# Fitting an antibody to the aromatic and acidic surfaces of a cold-shock domain

This site posed a mixed chemical problem: exposed aromatic rings, which suit nonpolar partners, lay beside a run of acidic side chains, with lysines nearby. The target was a CSD domain-containing protein from Candidatus Kaiserbacteria, and the binder was an antibody Fv. Nothing was measured experimentally; all structures and binding effects were computational predictions.

Target: MALERGVVKFFNDEKGYGFLITGEDEELFFHRRNGREVTQAADGALSLSYEPLPKGTCPKTYRTVLFERGRDAKGPVAERWGFDPNPKPCIKINWKGQGGHKYWPKVARPGST

Starting binder: VH: QVQLVQSGAEVKKPGSSVKVSCKASGGTYGYYYISWVRQAPGQGLEWMGWIIIYGGHTNYAQKFQGRVIITADESSNTAYMELNSLKSEDTAVYYCAKKRFGEELEGGKRRRVRQYIWGQGTMVTVSS VL: DIVLTQTPLSLPVSLGDQASISCRSSQSLDEYYLILNLHWYLQKPGQSPKLLIYKASRRTSGVPDRFSGSGSGTDFTLKISRVEAEDLGVYFCSQKNILPTETFGAGTKLELK

Computed backbone of the complex, before any changes:
């Protein structure tokens, strides 16, 4: 399965689901239960491991993710996903105080002009 | 083909409310979201908000926060936009819209092609 | 929010003319927002808007190749190589970022001299 990159649009912590946006401006459904740790091979290739993310994982808006595309009866989904260890800096966000995940990156602020 | 079919035109008095429906015909909304956009006569387009049909998550433009309520009924594939405390400035055509993706051959390559499907519009007139 | 400024607001043409419409964004529309998703719509009298161009330069299904979009960063252009009667109407640029807002330019009316 090819990995694609997306950004969290929103996540409902109570219900455990959210939507991410792809490079084609497509919204894909994703669920907490399908979150996986990301591994990086010696050649830099990224993959989703079998190791699930912690049960309390709450992806924040603007967080960059990697995912495997799928589809169900309701439309396109991210069948498996994980946090991008090398996020592109594209938005002004404050990563401090966001708990839980060791892969939360510092995100450089985009140009303010 | 998927079509968005909106409820009919309405005439309202200032201070009242209007609720416009938007139903997917020939398909389903699924995980997609529906945007609501209005256009006053002779003017440009103004985004009001969107809803994710699945689960009902919404986001509203700041201008309409507190006056607009966007809801959905997933079982009927219908979204609704309710605008309260109507003023004459709210006279406009109200549209719903959703994205759709298809494929076609372009130069011998298969490409994902984005489309945007708009409802036919609902004229809401607010007059004394 | 991102402000889109269109110029001109009115563009009188003769049939067969080349037409050029500008859209300038208050913030750069590149990077991870996938905001190379600047879009162009045409609205004919009495009709709902129709998407012509997405991702700044990609034509949607059924749009003739006389329409071309270009630009990056803050400056975007829609060109029509030979205006036909069916091309008359109001052209809007729009953007949708992962901040939960959508915005539109004020529109450019393409009309006969």
């Amino acid at each position: 399965m090819a990995l694609e990159r997306g950004v969290v649009k929103f996540f409902n912590d109570e219900k455990g689901y959210g939507f991410l946006i792809t490079g084609e401006d497509e919204e894909l459904f994703f669920h907490r239960r399908n979150g996986r740790e990301v591994t990086q091979a010696a050649d830099g290739a990224l993959s989703l491991s079998y190791e699930p993310l912690p049960k309390g994982t709450c992806p924040k808006t603007y967080r960059t993710v990697l995912f495997e595309r799928g589809r169900d009866a309701k439309g396109p989904v991210a069948e498996r996903w994980g946090f991008d260890p090398n996020p592109k800096p594209c938005i002004k966000i404050n990563w401090k105080g966001q708990g839980g995940h060791k892969y939360w990156p510092k995100v450089a602020r985009p140009g303010s002009t | 083909q998927v079509q968005l079919v909106q409820s009919g035109a309405e005439v309202k008095k200032p201070g009242s409310s209007v609720k416009v429906s938007c139903k997917a015909s020939g398909g389903t909304y699924g995980y997609y979201y529906i945007s609501w956009v209005r256009q006053a006569p002779g003017q440009g387009l103004e985004w009001m908000g969107w809803i994710i049909i699945y689960g009902g998550h919404t986001n509203y433009a700041q201008k309409f926060q507190g006056r607009v309520i966007i809801t959905a009924d997933e079982s009927s594939n219908t979204a609704y936009m309710e605008l309260n405390s109507l003023k004459s400035e709210d006279t406009a055509v109200y549209y719903c819209a959703k994205k759709r993706f298809g494929e076609e051959l372009e130069g011998g390559k298969r490409r994902r092609v984005r489309q945007y499907i708009w409802g036919q519009g609902t004229m809401v007139t607010v007059s004394s | 929010d991102i402000v889109l400024t269109q110029t001109p607001l009115s563009l009188p043409v003769s049939l067969g003319d080349q037409a050029s419409i500008s859209c300038r964004s208050s913030q750069s529309l590149d990077e991870y927002y996938l905001i190379l998703n600047l879009h162009w719509y045409l609205q004919k009298p009495g009709q709902s808007p129709k998407l012509l161009i997405y991702k700044a330069s990609r034509r949607t299904s059924g749009v003739p190749d006389r329409f071309s979009g270009s630009g990056s960063g803050t400056d975007f252009t829609l060109k029509i190589s030979r205006v036909e009667a069916e091309d008359l109407g109001v052209y809007f640029c729009s953007q949708k970022n992962i901040l939960p807002t959508e915005t539109f330019g004020a529109g450019t009316k393409l009309e006969l001299k």

Numbering is sequential along each chain. Binder residues carry VH or VL, and unlabelled residues belong to the target. Each variant was built on, and compared with, the best design so far, called the reference.

## The acidic stretch and its surroundings

Introducing VL Lys96 to His and VL Ile98 to Glu, both in CDR-L3, brought a large decline in predicted binding. VL Lys96 had paired with Glu27, and VL Ile98 had rested against Val7, Ile21 and Tyr62. The variant could not be placed reliably, but losing a salt bridge and putting an acid on a nonpolar patch were both plausible costs.

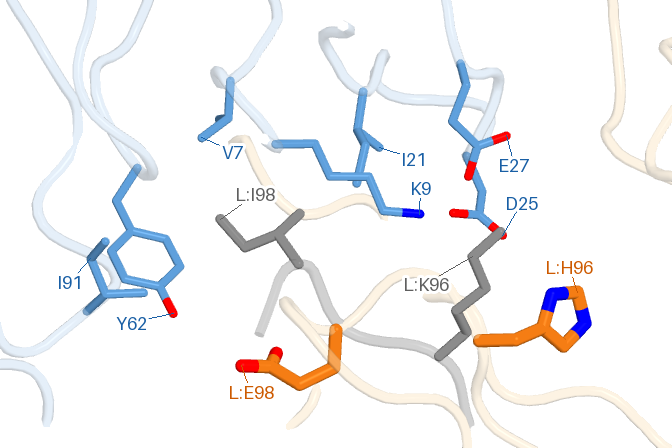
VL Lys96 to His and VL Ile98 to Glu, overlaid on the earlier pose near Val7, Ile21 and Glu27, with old side chains gray, new ones orange and target residues blue. Throughout, dashed lines are the polar contacts of just the one model drawn; some don't hold up in repeat predictions, and the text doesn't count them.

There was reason to expect that VH Arg112 to Tyr with VL Tyr32 to Phe made binding weaker. The arginine, in CDR-H3, had bridged to Glu26 despite nearby Arg69; the tyrosine, in CDR-L1, had touched Lys88 and Cys90. The new pose was uncertain, though the lost charge seemed more consequential than the lost hydroxyl.

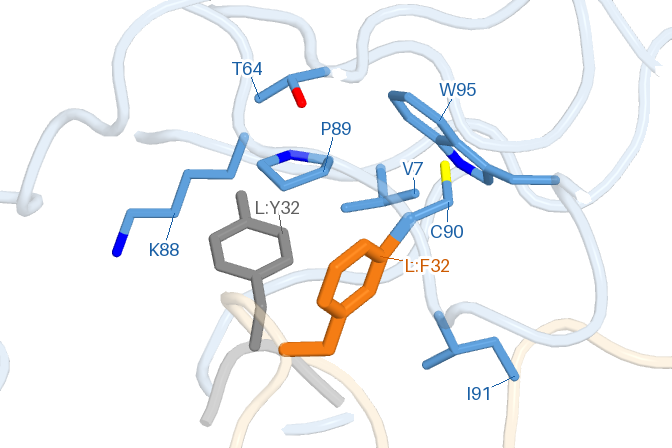
VL Tyr32 to Phe near Lys88 and Cys90.

Once VH Arg114 to Lys and VL Leu99 to Ile were introduced, the modelled interaction was essentially unaltered. Lysine kept the salt bridge to Asp25, suggesting that either cation could serve, while VL Ile99 traded Tyr62 for Thr61 and His101. The starting design remained the reference.

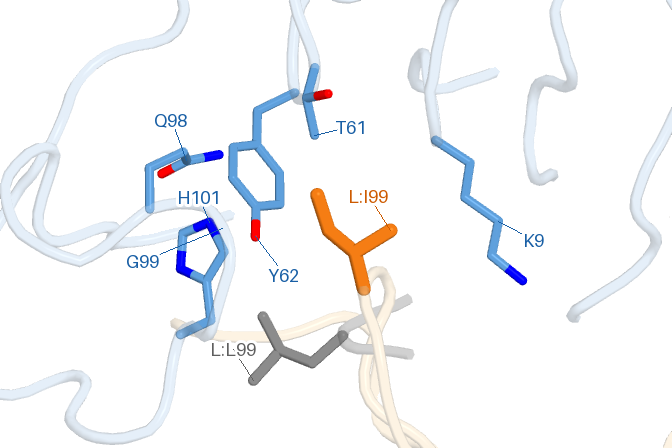
VL Leu99 to Ile near Thr61, Tyr62 and His101.

## The aromatic face

After VH Tyr31 to Phe and VL Asn37 to Arg, the binder was predicted to hold far more loosely than the reference. VH Tyr31, in CDR-H1, had lain against Phe19 and Phe29 while hydrogen-bonding to Asp72, a bond the phenylalanine side chain cannot make. VL Asn37 had only grazed Asp25. With no dependable pose, either swap could have been responsible.

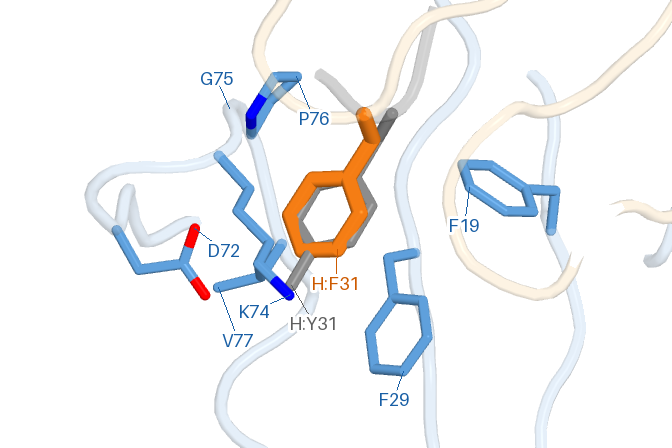
VH Tyr31 to Phe near Phe19, Phe29 and Asp72.

Combining VH Gly55 to Ala with VH Arg114 to Lys produced a decline in computed binding. The glycine, in CDR-H2, had brushed Lys15 and Tyr17. Because VH Lys114 had been tolerated earlier, suspicion fell on the alanine, but the unresolved pose offered no mechanism.

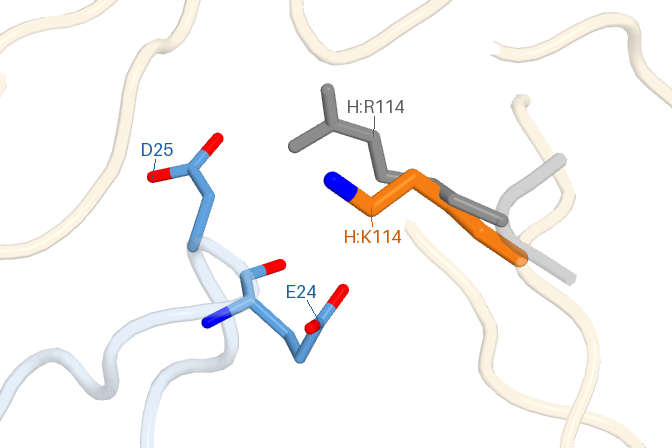
VH Arg114 to Lys, overlaid on the earlier pose near Glu24 and Asp25.

VH His57 to Asn with VL Leu34 to Asn was expected to make binding weaker. The old residues had covered Phe10 and Ile21, respectively. Small polar amides probably suited those nonpolar surfaces less well, although no trustworthy pose emerged.

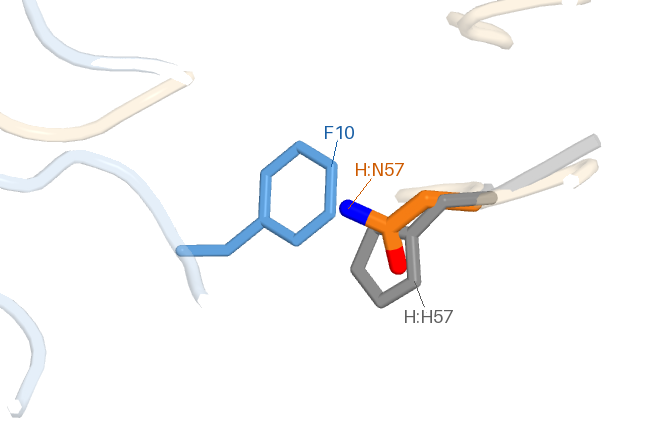
VH His57 to Asn, overlaid on the earlier pose near Phe10.

Once VH Tyr31 to Arg and VH Tyr33 to Phe were introduced, the predicted interaction strengthened greatly. VH Arg31 kept the packing on Phe19 and Phe29 and the backbone hydrogen bond to Lys74, while replacing the hydrogen bond to Asp72 with a salt bridge. Arginine can do both jobs because its charge ends a long, partly nonpolar side chain.

VH Phe33 gave up a hydrogen bond to Glu27 but now packed against Lys9, Phe10 and Phe19 as well as Glu27. The pose shifted, and VL Leu99 gained a backbone hydrogen bond to Tyr62. The credit could not be divided, and both swaps entered the reference.

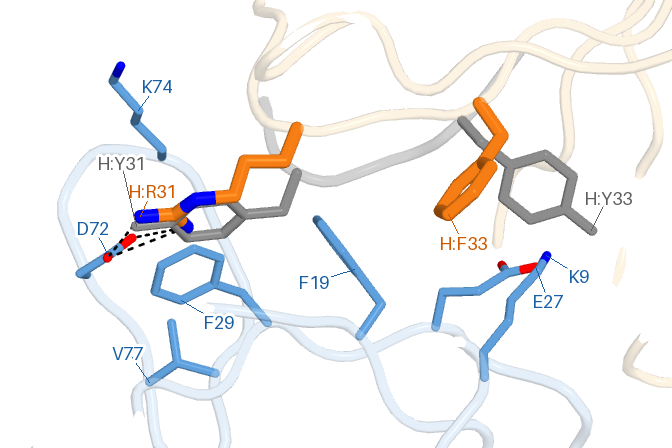
VH Tyr31 to Arg and VH Tyr33 to Phe near Phe19, Glu27, Phe29 and Asp72.

After VH Gly55 to Glu and VH Phe101 to Asn, the modelled grip was about as tight as the reference's. In a shifted pose, the glutamate leaned on Tyr17, while the asparagine lost most of the ring's contact with Glu26. The effects may have cancelled, and VH position 55 evidently could accept a side chain here.

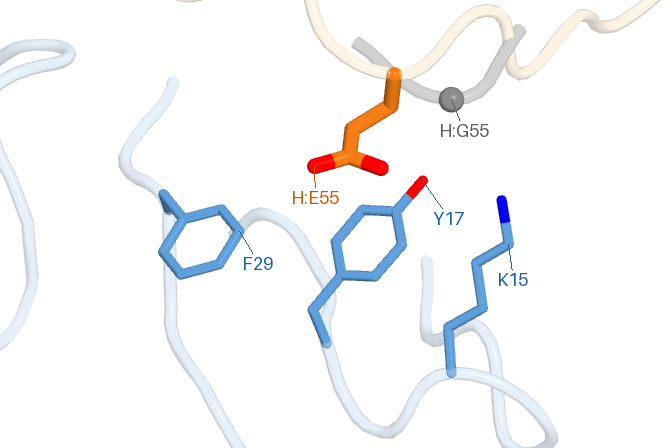
VH Gly55 to Glu near Lys15 and Tyr17.

Introducing VH Ile52 to Leu and VH His57 to Arg, both in CDR-H2, gave an improvement in predicted binding. Their partners were unchanged: Phe10 and Phe19 for leucine, Phe10 for arginine. A cation against an aromatic ring can be favorable, but the contacts did not establish a cause. The pose moved again, VL Leu99 lost its backbone bond, and this variant became the reference.

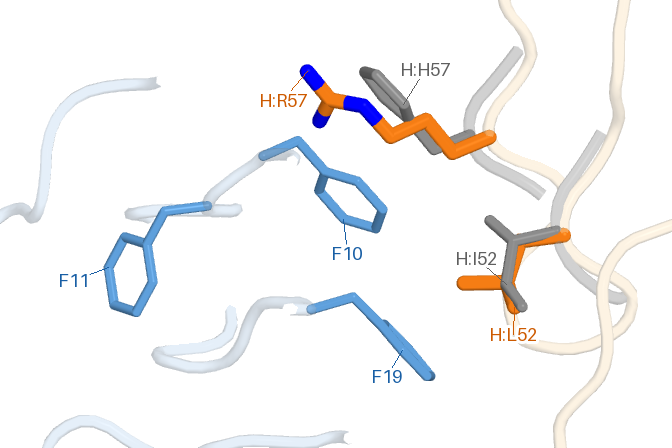
VH Ile52 to Leu and VH His57 to Arg near Phe10 and Phe19.

## The rim and the adjoining loops

There was reason to expect that VL Tyr33 to Pro with VL Ile35 to Tyr left binding about the same. Neither CDR-L1 residue had held a steady contact in the reference. Proline skimmed Lys88 and tyrosine reached Thr22 and Gly23, but the added contact brought no evident net benefit.

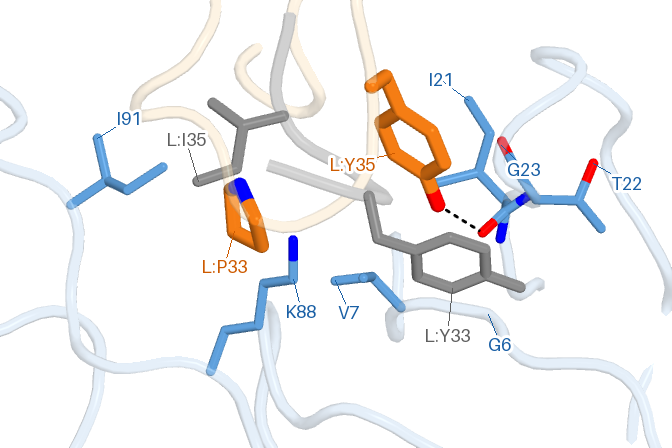
VL Tyr33 to Pro and VL Ile35 to Tyr near Thr22, Gly23 and Lys88, with the old binder overlaid on the new pose.

Once VH Phe33 to Asn and VL Ile35 to Phe were introduced, the computed interaction weakened sharply. In a shifted pose, VH Asn33 hydrogen-bonded to Glu27, as the original tyrosine had, but abandoned Lys9, Phe10 and Phe19. VL Phe35 settled against Ile21, Thr22 and Gly23. Since a ring had just been tolerated there, the lost VH packing was the likelier cause.

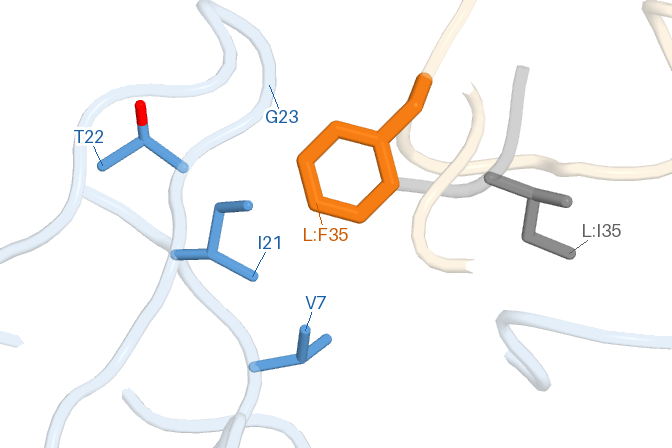
VL Ile35 to Phe near Ile21, Thr22 and Gly23, with the old binder overlaid on the new pose.

After VH Phe101 to Val and VL Lys96 to Thr, the binder was predicted to hold more loosely. Valine still touched Glu26 but no longer Asp25, and threonine could not keep the lysine's salt bridge, by then made with Asp25. As the pose shifted, the VH Arg112 bridge to Glu26 and the VH Arg31 backbone bond also disappeared. The damage may therefore have spread beyond the swapped positions.

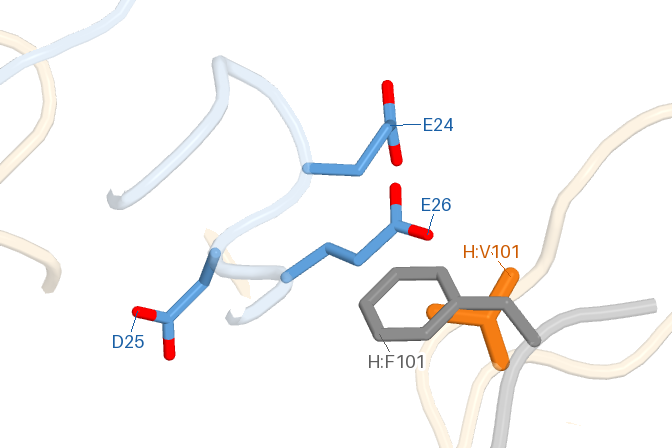
VH Phe101 to Val near Asp25 and Glu26.

Introducing VL Gln27 to Phe and VL Asn97 to Arg brought no clear shift in modelled binding. Both old residues had grazed Ile93, and their replacements merely grazed Gln98 and Trp104, respectively. These positions seemed too peripheral to matter much.

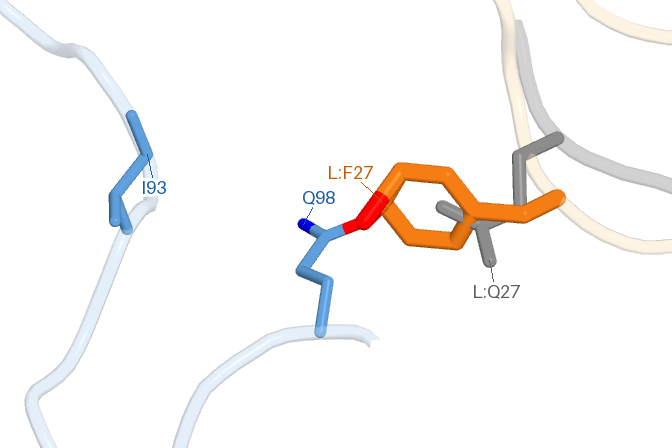
VL Gln27 to Phe near Ile93 and Gln98.

VH Tyr54 to Phe with VL Ile98 to Gln was expected to make binding neither stronger nor weaker. The VH ring stayed on Tyr17, suggesting that its hydroxyl was dispensable. Glutamine left Val7 and Tyr62 for Lys92, while a new salt bridge from VH Arg111 to Glu24 may have compensated.

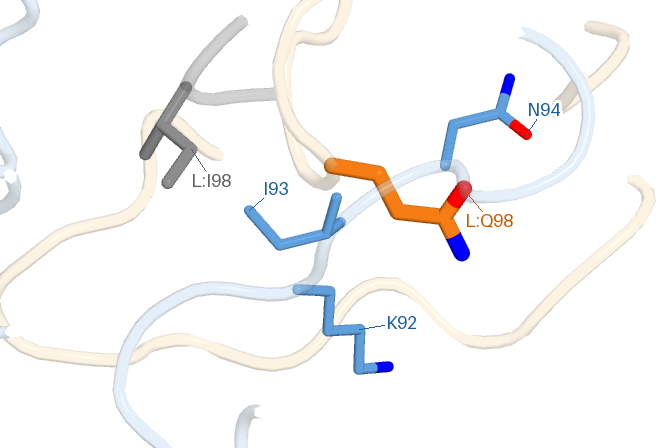
VL Ile98 to Gln near Lys92, with the old binder overlaid on the new pose.

Once VH Gly30 to Trp and VL Leu34 to Tyr were introduced, the predicted interaction weakened. Tryptophan, like the glycine, hardly reached Lys74. Tyrosine met Arg5, Gly6 and Gly23 where leucine no longer had a steady partner, and neighboring VL residues gained contacts too. Those additions did not explain the decline.

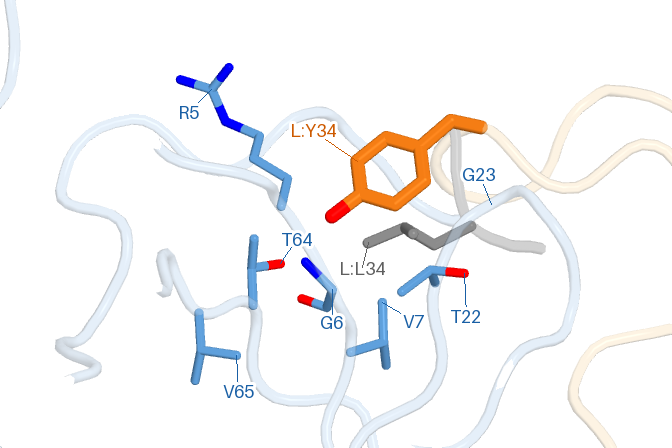
VL Leu34 to Tyr near Arg5, Gly6 and Gly23.

## Where CDR-H1 and CDR-L3 met the target

After VH Arg31 to Lys and VL Lys96 to Asn, the computed hold was far looser than the reference's. Lysine retained the charge but lacked the flat guanidinium group that may have suited Asp72 and the neighboring rings. Asparagine removed a cation from Asp25. No reliable pose was available to separate these possibilities.

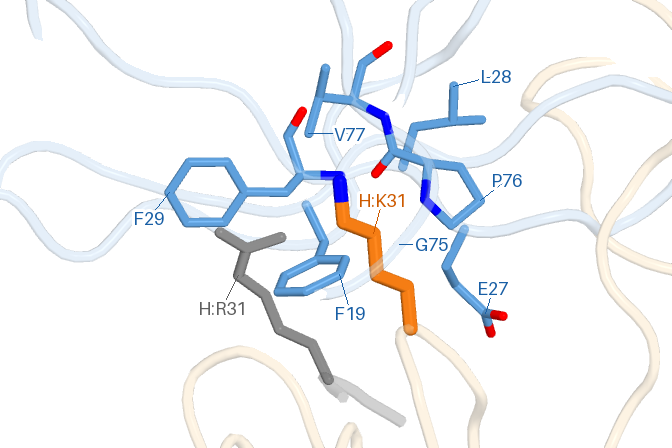
VH Arg31 to Lys, overlaid on the earlier pose near Phe19 and Phe29.

Introducing VL Ile98 to Val and VL Pro100 to Ser yielded an improvement in predicted binding. Valine kept Val7 and Tyr62 and added Cys90. Serine hydrogen-bonded to Lys9, where proline had made no steady contact. Together these gains apparently outweighed the loss of VL Leu99 packing on Tyr62 and VL Lys96 packing on Asp25, and both swaps were kept.

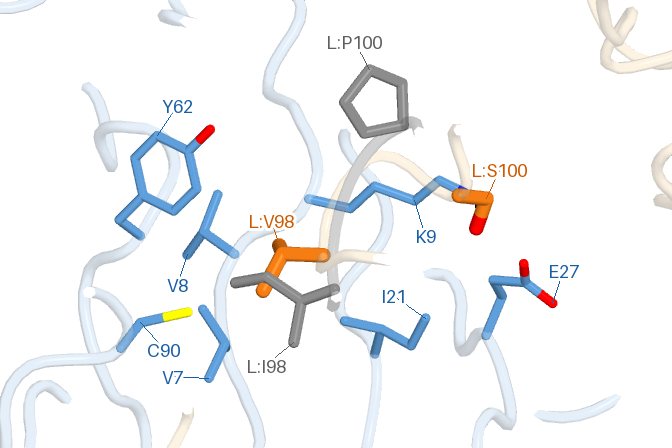
VL Ile98 to Val and VL Pro100 to Ser near Val7, Lys9, Tyr62 and Cys90.

## What this target wanted

That variant was the best overall, with a confidently modelled interface and far stronger predicted binding than the start. It carried VH Arg31, Phe33, Leu52 and Arg57, plus VL Val98 and Ser100.

Final binder: VH: QVQLVQSGAEVKKPGSSVKVSCKASGGTYGRYFISWVRQAPGQGLEWMGWILIYGGRTNYAQKFQGRVIITADESSNTAYMELNSLKSEDTAVYYCAKKRFGEELEGGKRRRVRQYIWGQGTMVTVSS VL: DIVLTQTPLSLPVSLGDQASISCRSSQSLDEYYLILNLHWYLQKPGQSPKLLIYKASRRTSGVPDRFSGSGSGTDFTLKISRVEAEDLGVYFCSQKNVLSTETFGAGTKLELK

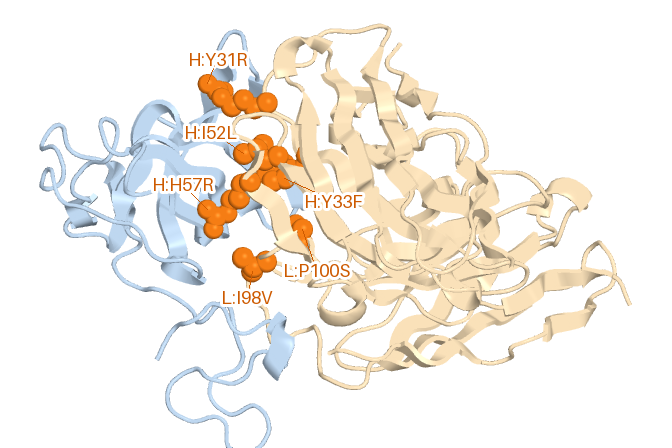
The whole final complex, with the target pale blue, the binder pale orange and side chains differing from the start as orange spheres.

On the aromatic face, the predictions favored VH Arg31 spanning Phe19, Phe29 and Asp72, and a nonpolar ring at VH position 33. VH Trp50, Leu52, Tyr54 and Arg57 completed the cover over Phe10, Phe19 and Tyr17.

Along Glu24 to Glu27, they favored cations: VH Lys99, Arg112 and Arg114, and VL Lys55, Arg58 and Lys96, though not all were varied. In CDR-L3, they favored compact, nonpolar VL Val98 against Val7 and Tyr62, together with VL Ser100 accepting a hydrogen bond from Lys9.

They argued against removing the charge at VL Lys96 or VH Arg112, putting small polar residues over the aromatic face, or assuming that lysine could replace VH Arg31. Extra bulk at the rim brought no predicted gain. Because every swap was made with a partner, these preferences for individual positions remained inferences.